# Mutating a minibinder against a Campylobacter barstar domain protein

The target is a barstar (barnase inhibitor) domain-containing protein from Campylobacter.

Target sequence: MPKHEFLLKKTKENIFSKGHSVVISDDLILHISHSLEWVQTTWNDEENLKKGLNYYGYSWIEDKAKFRDIICTWRSLFLSADEQIVFDKNCALNKSSVIEQLDSLLELIDSAIKNDLYILHLGI

Starting binder: MSKVEELKERAEDNIRMLKGRDSQDPKEDRFIKERLQDVLEIVEELSKIPKGDKEKRKALEEIKELRKKEGFEGFSVKVDVEIHELLNN

Predicted starting complex, target first:
Amino acid sequence: MPKHEFLLKKTKENIFSKGHSVVISDDLILHISHSLEWVQTTWNDEENLKKGLNYYGYSWIEDKAKFRDIICTWRSLFLSADEQIVFDKNCALNKSSVIEQLDSLLELIDSAIKNDLYILHLGI
Amino acid sequence: MSKVEELKERAEDNIRMLKGRDSQDPKEDRFIKERLQDVLEIVEELSKIPKGDKEKRKALEEIKELRKKEGFEGFSVKVDVEIHELLNN
């Protein structure tokens, strides 16, 4: 199953060193992707600002505070959902799994803000 | 043929299938996603072979070179990251 990964980095110089990553399912990313277009990012080694995630490449999250606010808001909304969150007839997610993924991501974002670290997104 | 050679050929076949794919919407294209996921799973299977195995290293380098030749560097970046991890660690 396709999965996105988010990692903390001290510098933007080396995307290839792996460490602890937060894994978010592609179905969840796609469902919230319109709101992620509000977040300033950069894609790959390009210098110009982008919005949203680089789906197959990598992204640096430039606006960490807005990213956090968006993820936190989705978490709050999903807490009100039924246990089976249905996006369309072919896509449904388990609520507890969604909350776990978003909580893990919020912990990563909070650590990045606290420690002044970069957030790297690896696409599918 | 060896397990390593079998895994390499399967990965190369998936890369070749991606080259032949004319997609109208890559984010919605299940064929593309499945081929990339298959390559990642194959690379993960290669990771289980002990570090220092020369056949494993050669296979990973050949997969990397085929991806570069066919214009797939960064598509997906995760494939590139996983191969790099195995070749340099």

All structures and effects on binding here are a prediction model's best guesses, not measurements.

## Candidate 1: K33Y + E82D

The predicted binding call for K33Y + E82D is a large loss. In the starting binder, Lys33 on helix 2 forms a salt bridge with target Asp26 and a hydrogen bond with target Tyr55. Binder Glu82, on helix 4, pairs with target Lys18. Tyrosine drops the positive charge and aspartate shortens the reach, and either could explain why this candidate cannot be placed reliably. The starting design stays.

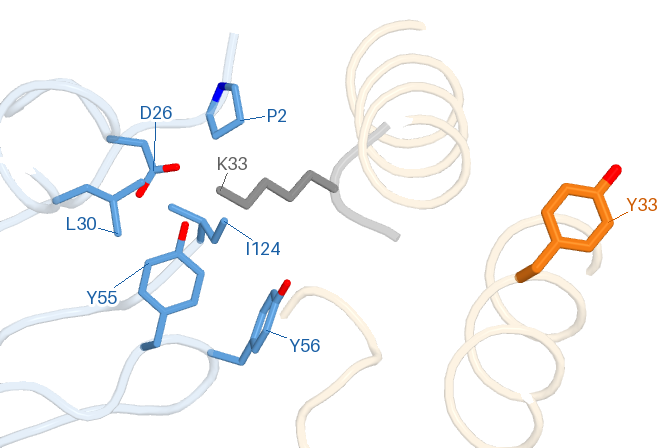
K33Y laid onto the earlier pose, with the old side chain gray, the new one orange, and target residues including Asp26 and Tyr55 blue. The close-ups each come from a single predicted structure, whose polar contacts are dashed; the discussion ignores those that don't recur across predictions.

## Candidate 2: Q24L + D29L

Here is the call for Q24L + D29L: predicted binding is up. Neither the binder's loop residue Gln24 nor its helix 2 residue Asp29 holds a lasting contact, but both leucines settle against target Tyr55. Covering that ring with nonpolar side chains plausibly outweighs the contacts lost by binder Pro26 and Lys27. Both mutations carry forward.

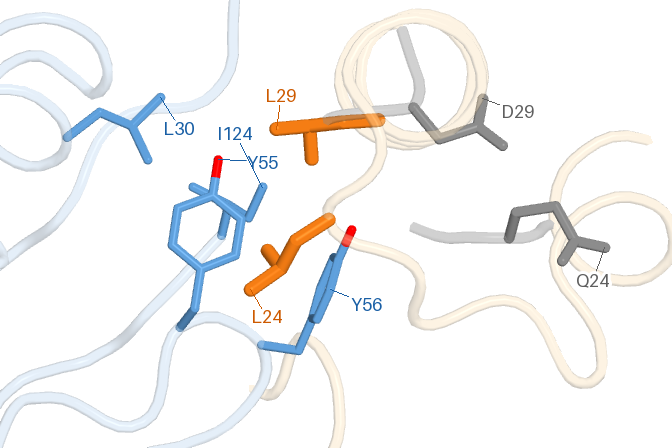
Q24L + D29L with target Leu30, Tyr55, Tyr56 and Ile124.

## Candidate 3: K33S + E34S

With K33S + E34S, the complex is predicted to form far less readily. Binder Lys33 lies against target Met1, Pro2 and Ile124 while pairing with Asp26, whereas binder Glu34 only grazes target Met1. No dependable binding arrangement emerges with the short serines. Losing the lysine is the likelier cause, though it is not tested alone.

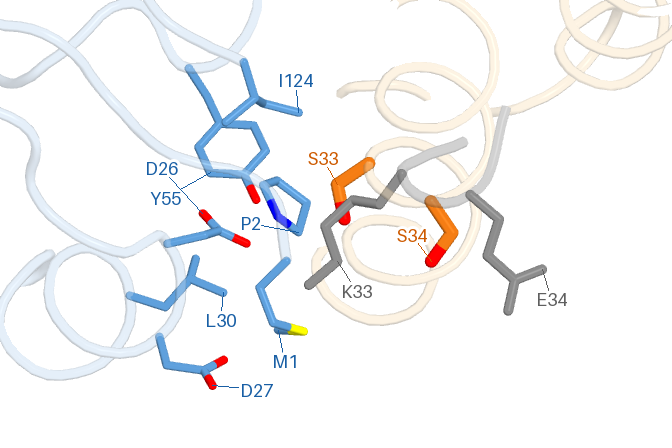
K33S + E34S with target Met1, Pro2, Asp26 and Ile124.

## Candidate 4: Q37I + E85Y

The predicted call for Q37I + E85Y is a large loss of binding. Ile37 on binder helix 2 keeps glutamine's contacts with target Met1 and Pro2, and Tyr85 on helix 4 still rests on target Lys18. Binder Lys33 lets go of target Met1, but other contacts appear, so the size of the drop is unexplained.

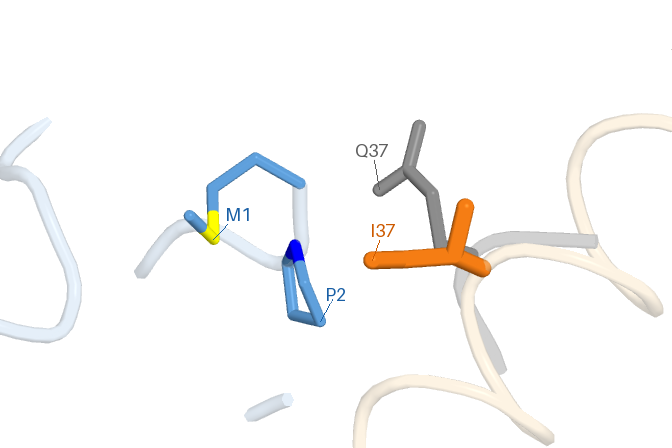
Q37I beside target Met1 and Pro2.

## Candidate 5: L29V + S76R

For L29V + S76R, computed binding is sharply down. In the best design so far, Leu29 covers target Tyr55, and the binder's loop residue Ser76 hydrogen-bonds to the backbone of target Tyr56 and Ile124. Valine may be too short, or arginine too bulky, but the candidate's placement is too uncertain to tell.

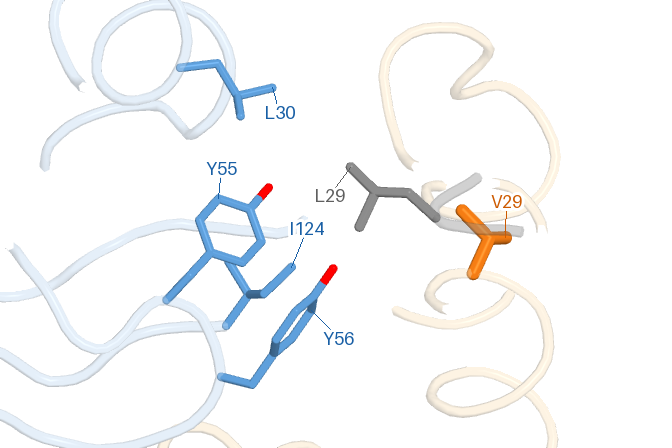
L29V with target Leu30, Tyr55, Tyr56 and Ile124.

## Candidate 6: V81I + E85W

With V81I + E85W, the complex is expected to form more readily. On binder helix 4, Val81 touches target Phe16, and the larger isoleucine also reaches Leu122. Binder Trp85 takes over glutamate's contact with target Lys18, offering a broad ring to the lysine's long chain. Better nonpolar packing may outweigh the lost salt bridge between binder Lys78 and target Glu5. Both mutations join Q24L + D29L in the best design so far.

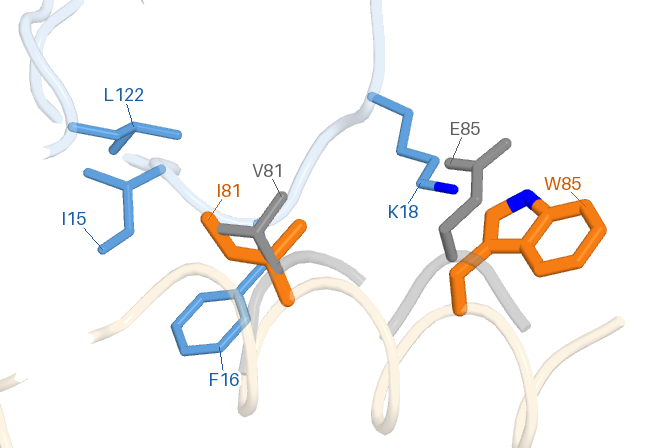
V81I + E85W with target Ile15, Phe16, Lys18 and Leu122.

## Candidate 7: Q37N + D80F

The binding prediction for Q37N + D80F is a large loss. Binder Gln37 spans target Met1 and Pro2, while the shorter asparagine hydrogen-bonds to the Met1 backbone but gives up Pro2. On binder helix 4, Phe80 meets target Phe16, which Asp80 hardly reached. That extra contact does not rescue the pair, and binder Gly74 loses its hydrogen bond to target Asn44.

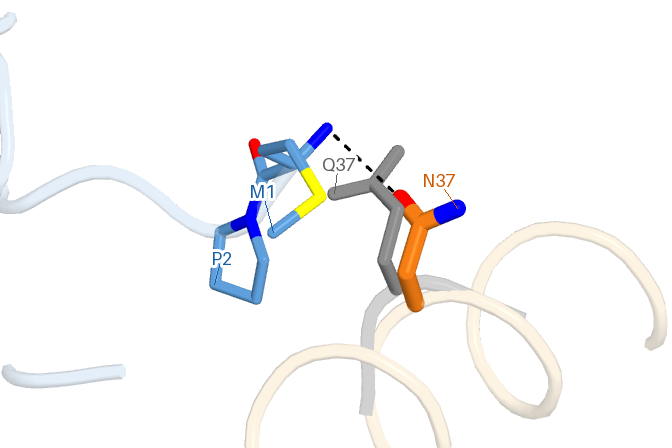
Q37N beside target Met1 and Pro2.

## Candidate 8: D80F + W85E

Here is the call for D80F + W85E: modelled binding is far down. Binder Phe80 again meets target Phe16, while position 85 stays against target Lys18 without its ring. The binder's Gly74 and Ser76 lose hydrogen bonds to target Asn44 and Ile124, respectively. Both Phe80 candidates lose bonds from this loop, hinting that bulk at 80 disturbs it.

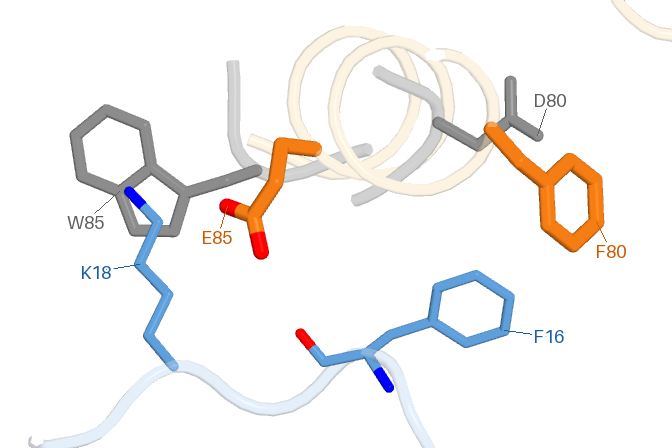
D80F + W85E with target Phe16 and Lys18.

## Candidate 9: E73D + W85E

With E73D + W85E, the complex is predicted to form less readily. Binder loop position 73 makes no consistent target contact with either side chain. At 85, glutamate only brushes target Lys18, where tryptophan lay against it, so the missing ring is the likelier cause.

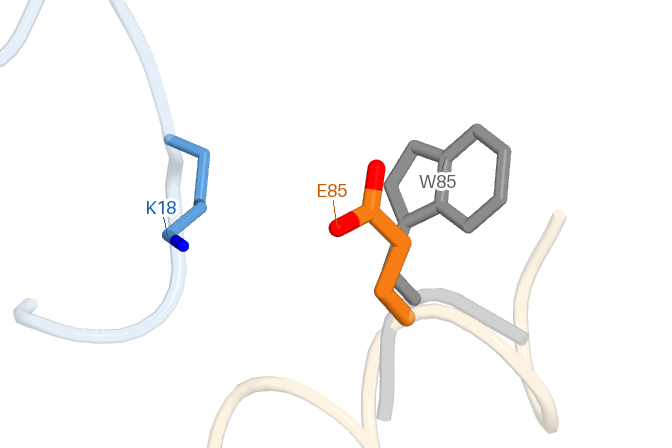
W85E beside target Lys18.

## Candidate 10: L40E + E73D

The predicted binding call for L40E + E73D is essentially no change. On binder helix 2, Glu40 makes a glancing contact with target Pro2 that leucine lacked, and binder Asp73 remains uninvolved. E73D thus looks tolerated, which points further to W85E in the previous loss. Neither mutation is kept.

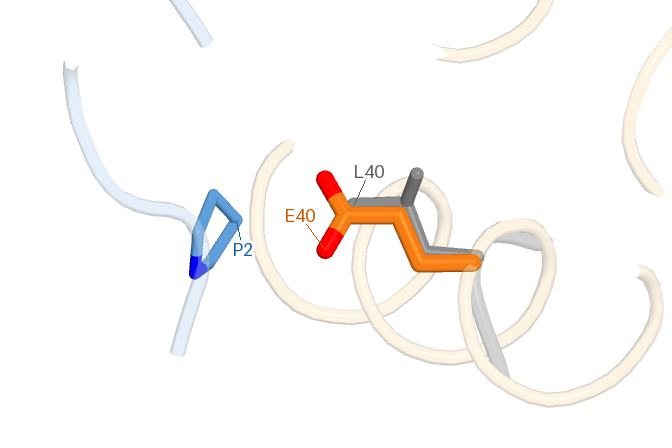
L40E beside target Pro2.

## Candidate 11: F75S + E82D

For F75S + E82D, predicted binding is steeply down. The binder's loop residue Phe75 rests against target Tyr56. Serine scarcely reaches it, and neighbouring Gly74 and Ser76 lose backbone hydrogen bonds to the target. Binder Asp82 keeps the salt bridge to target Lys18, so suspicion falls mainly on the lost aromatic ring.

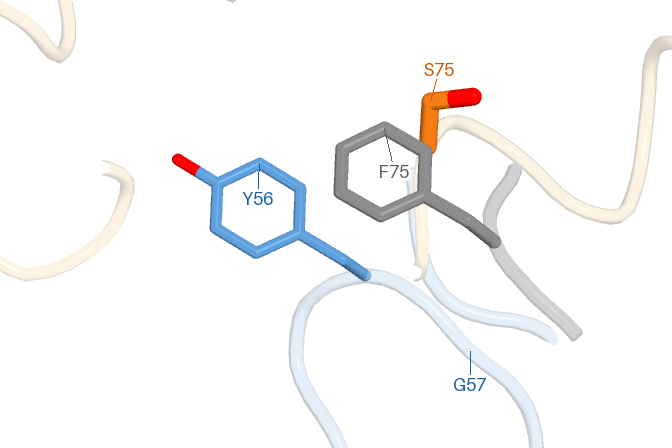
F75S with target Tyr56 and Gly57.

## Candidate 12: I32Q + E82R

With I32Q + E82R, the modelled complex forms much less readily. Ile32 on binder helix 2 contacts target Tyr56, and the polar glutamine does not. Reversing the charge at binder position 82 switches its salt bridge from target Lys18 to Glu5. The binder shifts, and its residues 22 to 24 lose contacts with target Tyr55 and Tyr56. Either mutation could drive that movement.

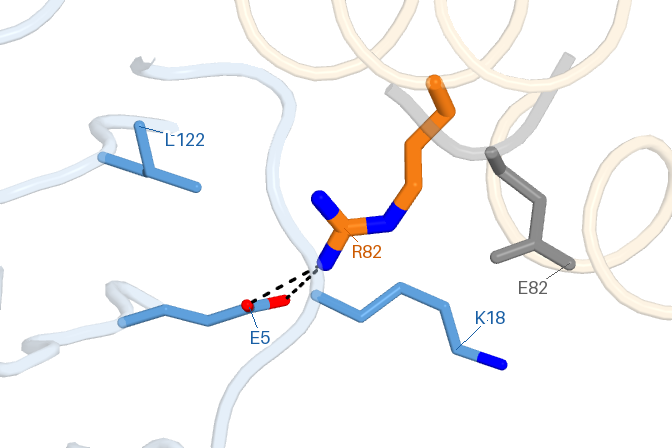
E82R with target Glu5, Lys18 and Leu122.

## Candidate 13: D22Y + L29D

The computed binding call for D22Y + L29D is a large loss. The binder's loop residue Asp22 touches target Tyr56, and its Leu29 touches both Tyr55 and Tyr56. Neither replacement holds a contact, and binder Leu24 also leaves Tyr55. As in the starting design, aspartate at 29 seems a poor partner for these rings.

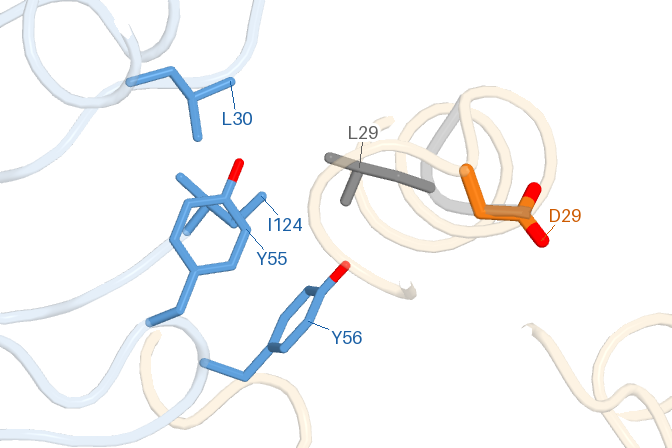
L29D with target Leu30, Tyr55, Tyr56 and Ile124.

## Candidate 14: S23A + L36V

Here is the call for S23A + L36V: expected binding is far down. Binder loop position 23 bonds to target Tyr56 through its backbone, so alanine preserves that link. On binder helix 2, Leu36 reaches target Ile124, but valine meets Pro2 instead. The shorter side chain may alter the fit, as binder Asp22 and Leu24 also lose their tyrosine contacts.

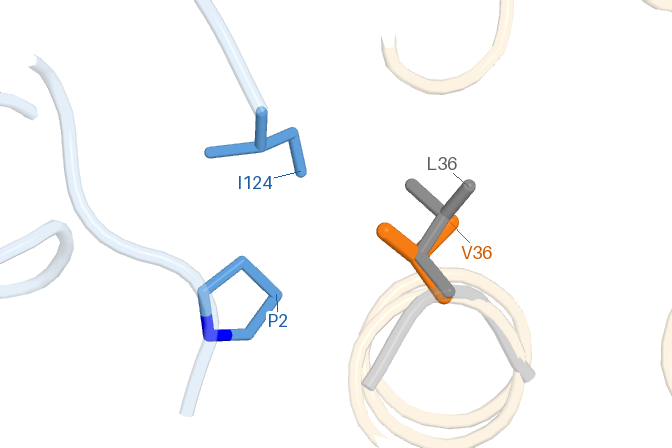
L36V with target Pro2 and Ile124.

## Candidate 15: Q37Y + G74S

With Q37Y + G74S, the complex is predicted to form far less readily. Binder Tyr37 retains the contacts with target Met1 and Pro2. In the binder's loop, Ser74 trades glycine's backbone hydrogen bond to target Asn44 for a faint touch on Tyr56. The loop may need glycine's flexibility, though the bulky Tyr37 could also contribute.

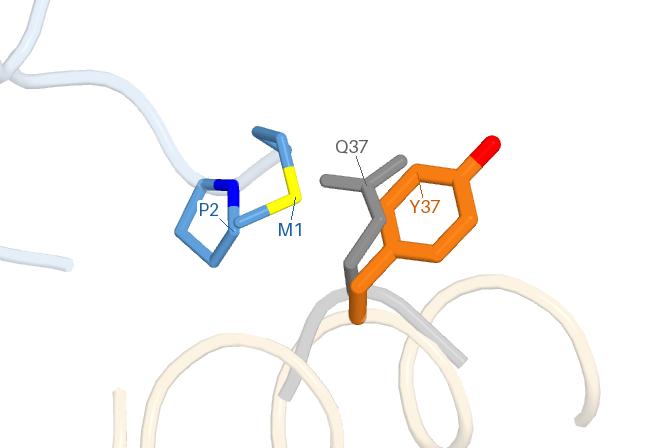
Q37Y beside target Met1 and Pro2.

## Candidate 16: S23D + F75Y

The binding prediction for S23D + F75Y is a loss. Binder Asp23 hydrogen-bonds to target Tyr56 in place of serine's backbone bond, and binder Tyr75 lies against that ring as phenylalanine did. However, the binder's Leu24 and Leu29 both come off target Tyr55, which may cost more than the new contacts provide.

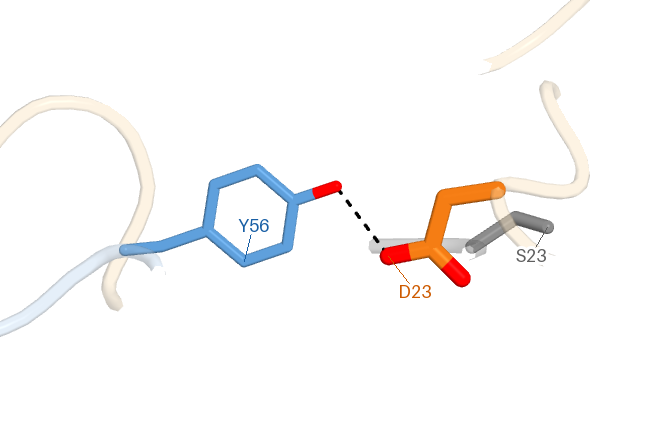
S23D beside target Tyr56.

## Candidate 17: L24K + S76R

For L24K + S76R, predicted binding is sharply down. Binder Lys24 abandons leucine's contact with target Tyr55. Binder Arg76 merely skims target Asn44, where serine bonded to the backbone of Tyr56 and Ile124. Long, charged side chains seem ill-suited to both spots, but their effects are not separated.

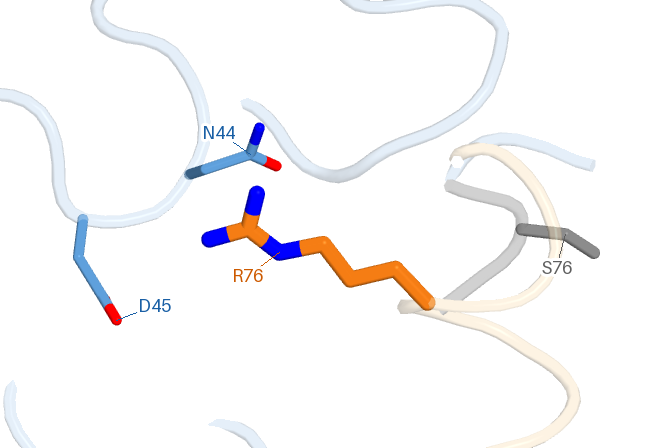
S76R with target Asn44 and Asp45, the old binder laid onto the new pose.

## The final design: Q24L + D29L + V81I + E85W

Candidate 6 is the overall best. It is predicted to bind far better than the starting design, and its interface is modelled with confidence.

Final sequence: MSKVEELKERAEDNIRMLKGRDSLDPKELRFIKERLQDVLEIVEELSKIPKGDKEKRKALEEIKELRKKEGFEGFSVKVDIEIHWLLNN

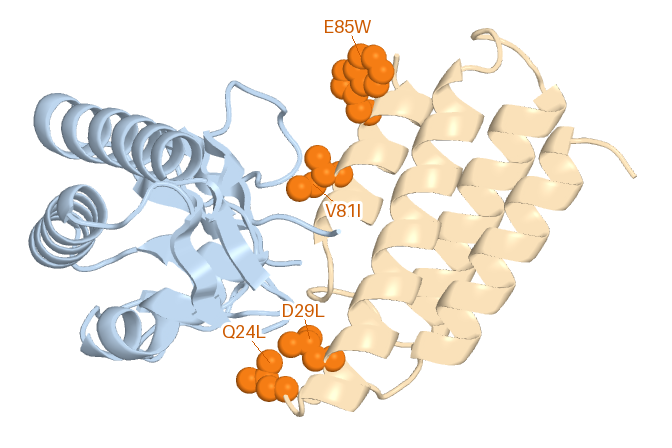
The final complex, with the target pale blue, the binder pale orange, and the side chains of Q24L + D29L + V81I + E85W as orange spheres.

## What this target wants from a binder

Mutations come in pairs here, so preferences at single positions are inferences.

The predictions favor nonpolar cover for target Tyr55 and Tyr56, supplied by binder Leu24, Leu29, Ile32 and Phe75. On binder helix 4, they favor isoleucine at 81 against target Phe16 and Leu122, with tryptophan at 85 and an acidic residue at 82 meeting target Lys18.

They also favor keeping binder Lys33 for its salt bridge to target Asp26, binder Leu36 against target Ile124, and binder Gln37 beside target Met1 and Pro2. Small residues suit the binder's loop, where Gly74 and Ser76 provide hydrogen bonds to target Asn44, Tyr56 and Ile124.

The predictions argue against charged or polar replacements for the binder's tyrosine cover, shorter side chains at 33 and 36, bulk at 76 or 80, and charge reversal at 82. A new contact is not enough by itself, since several candidates gain one while losing ground elsewhere on the interface.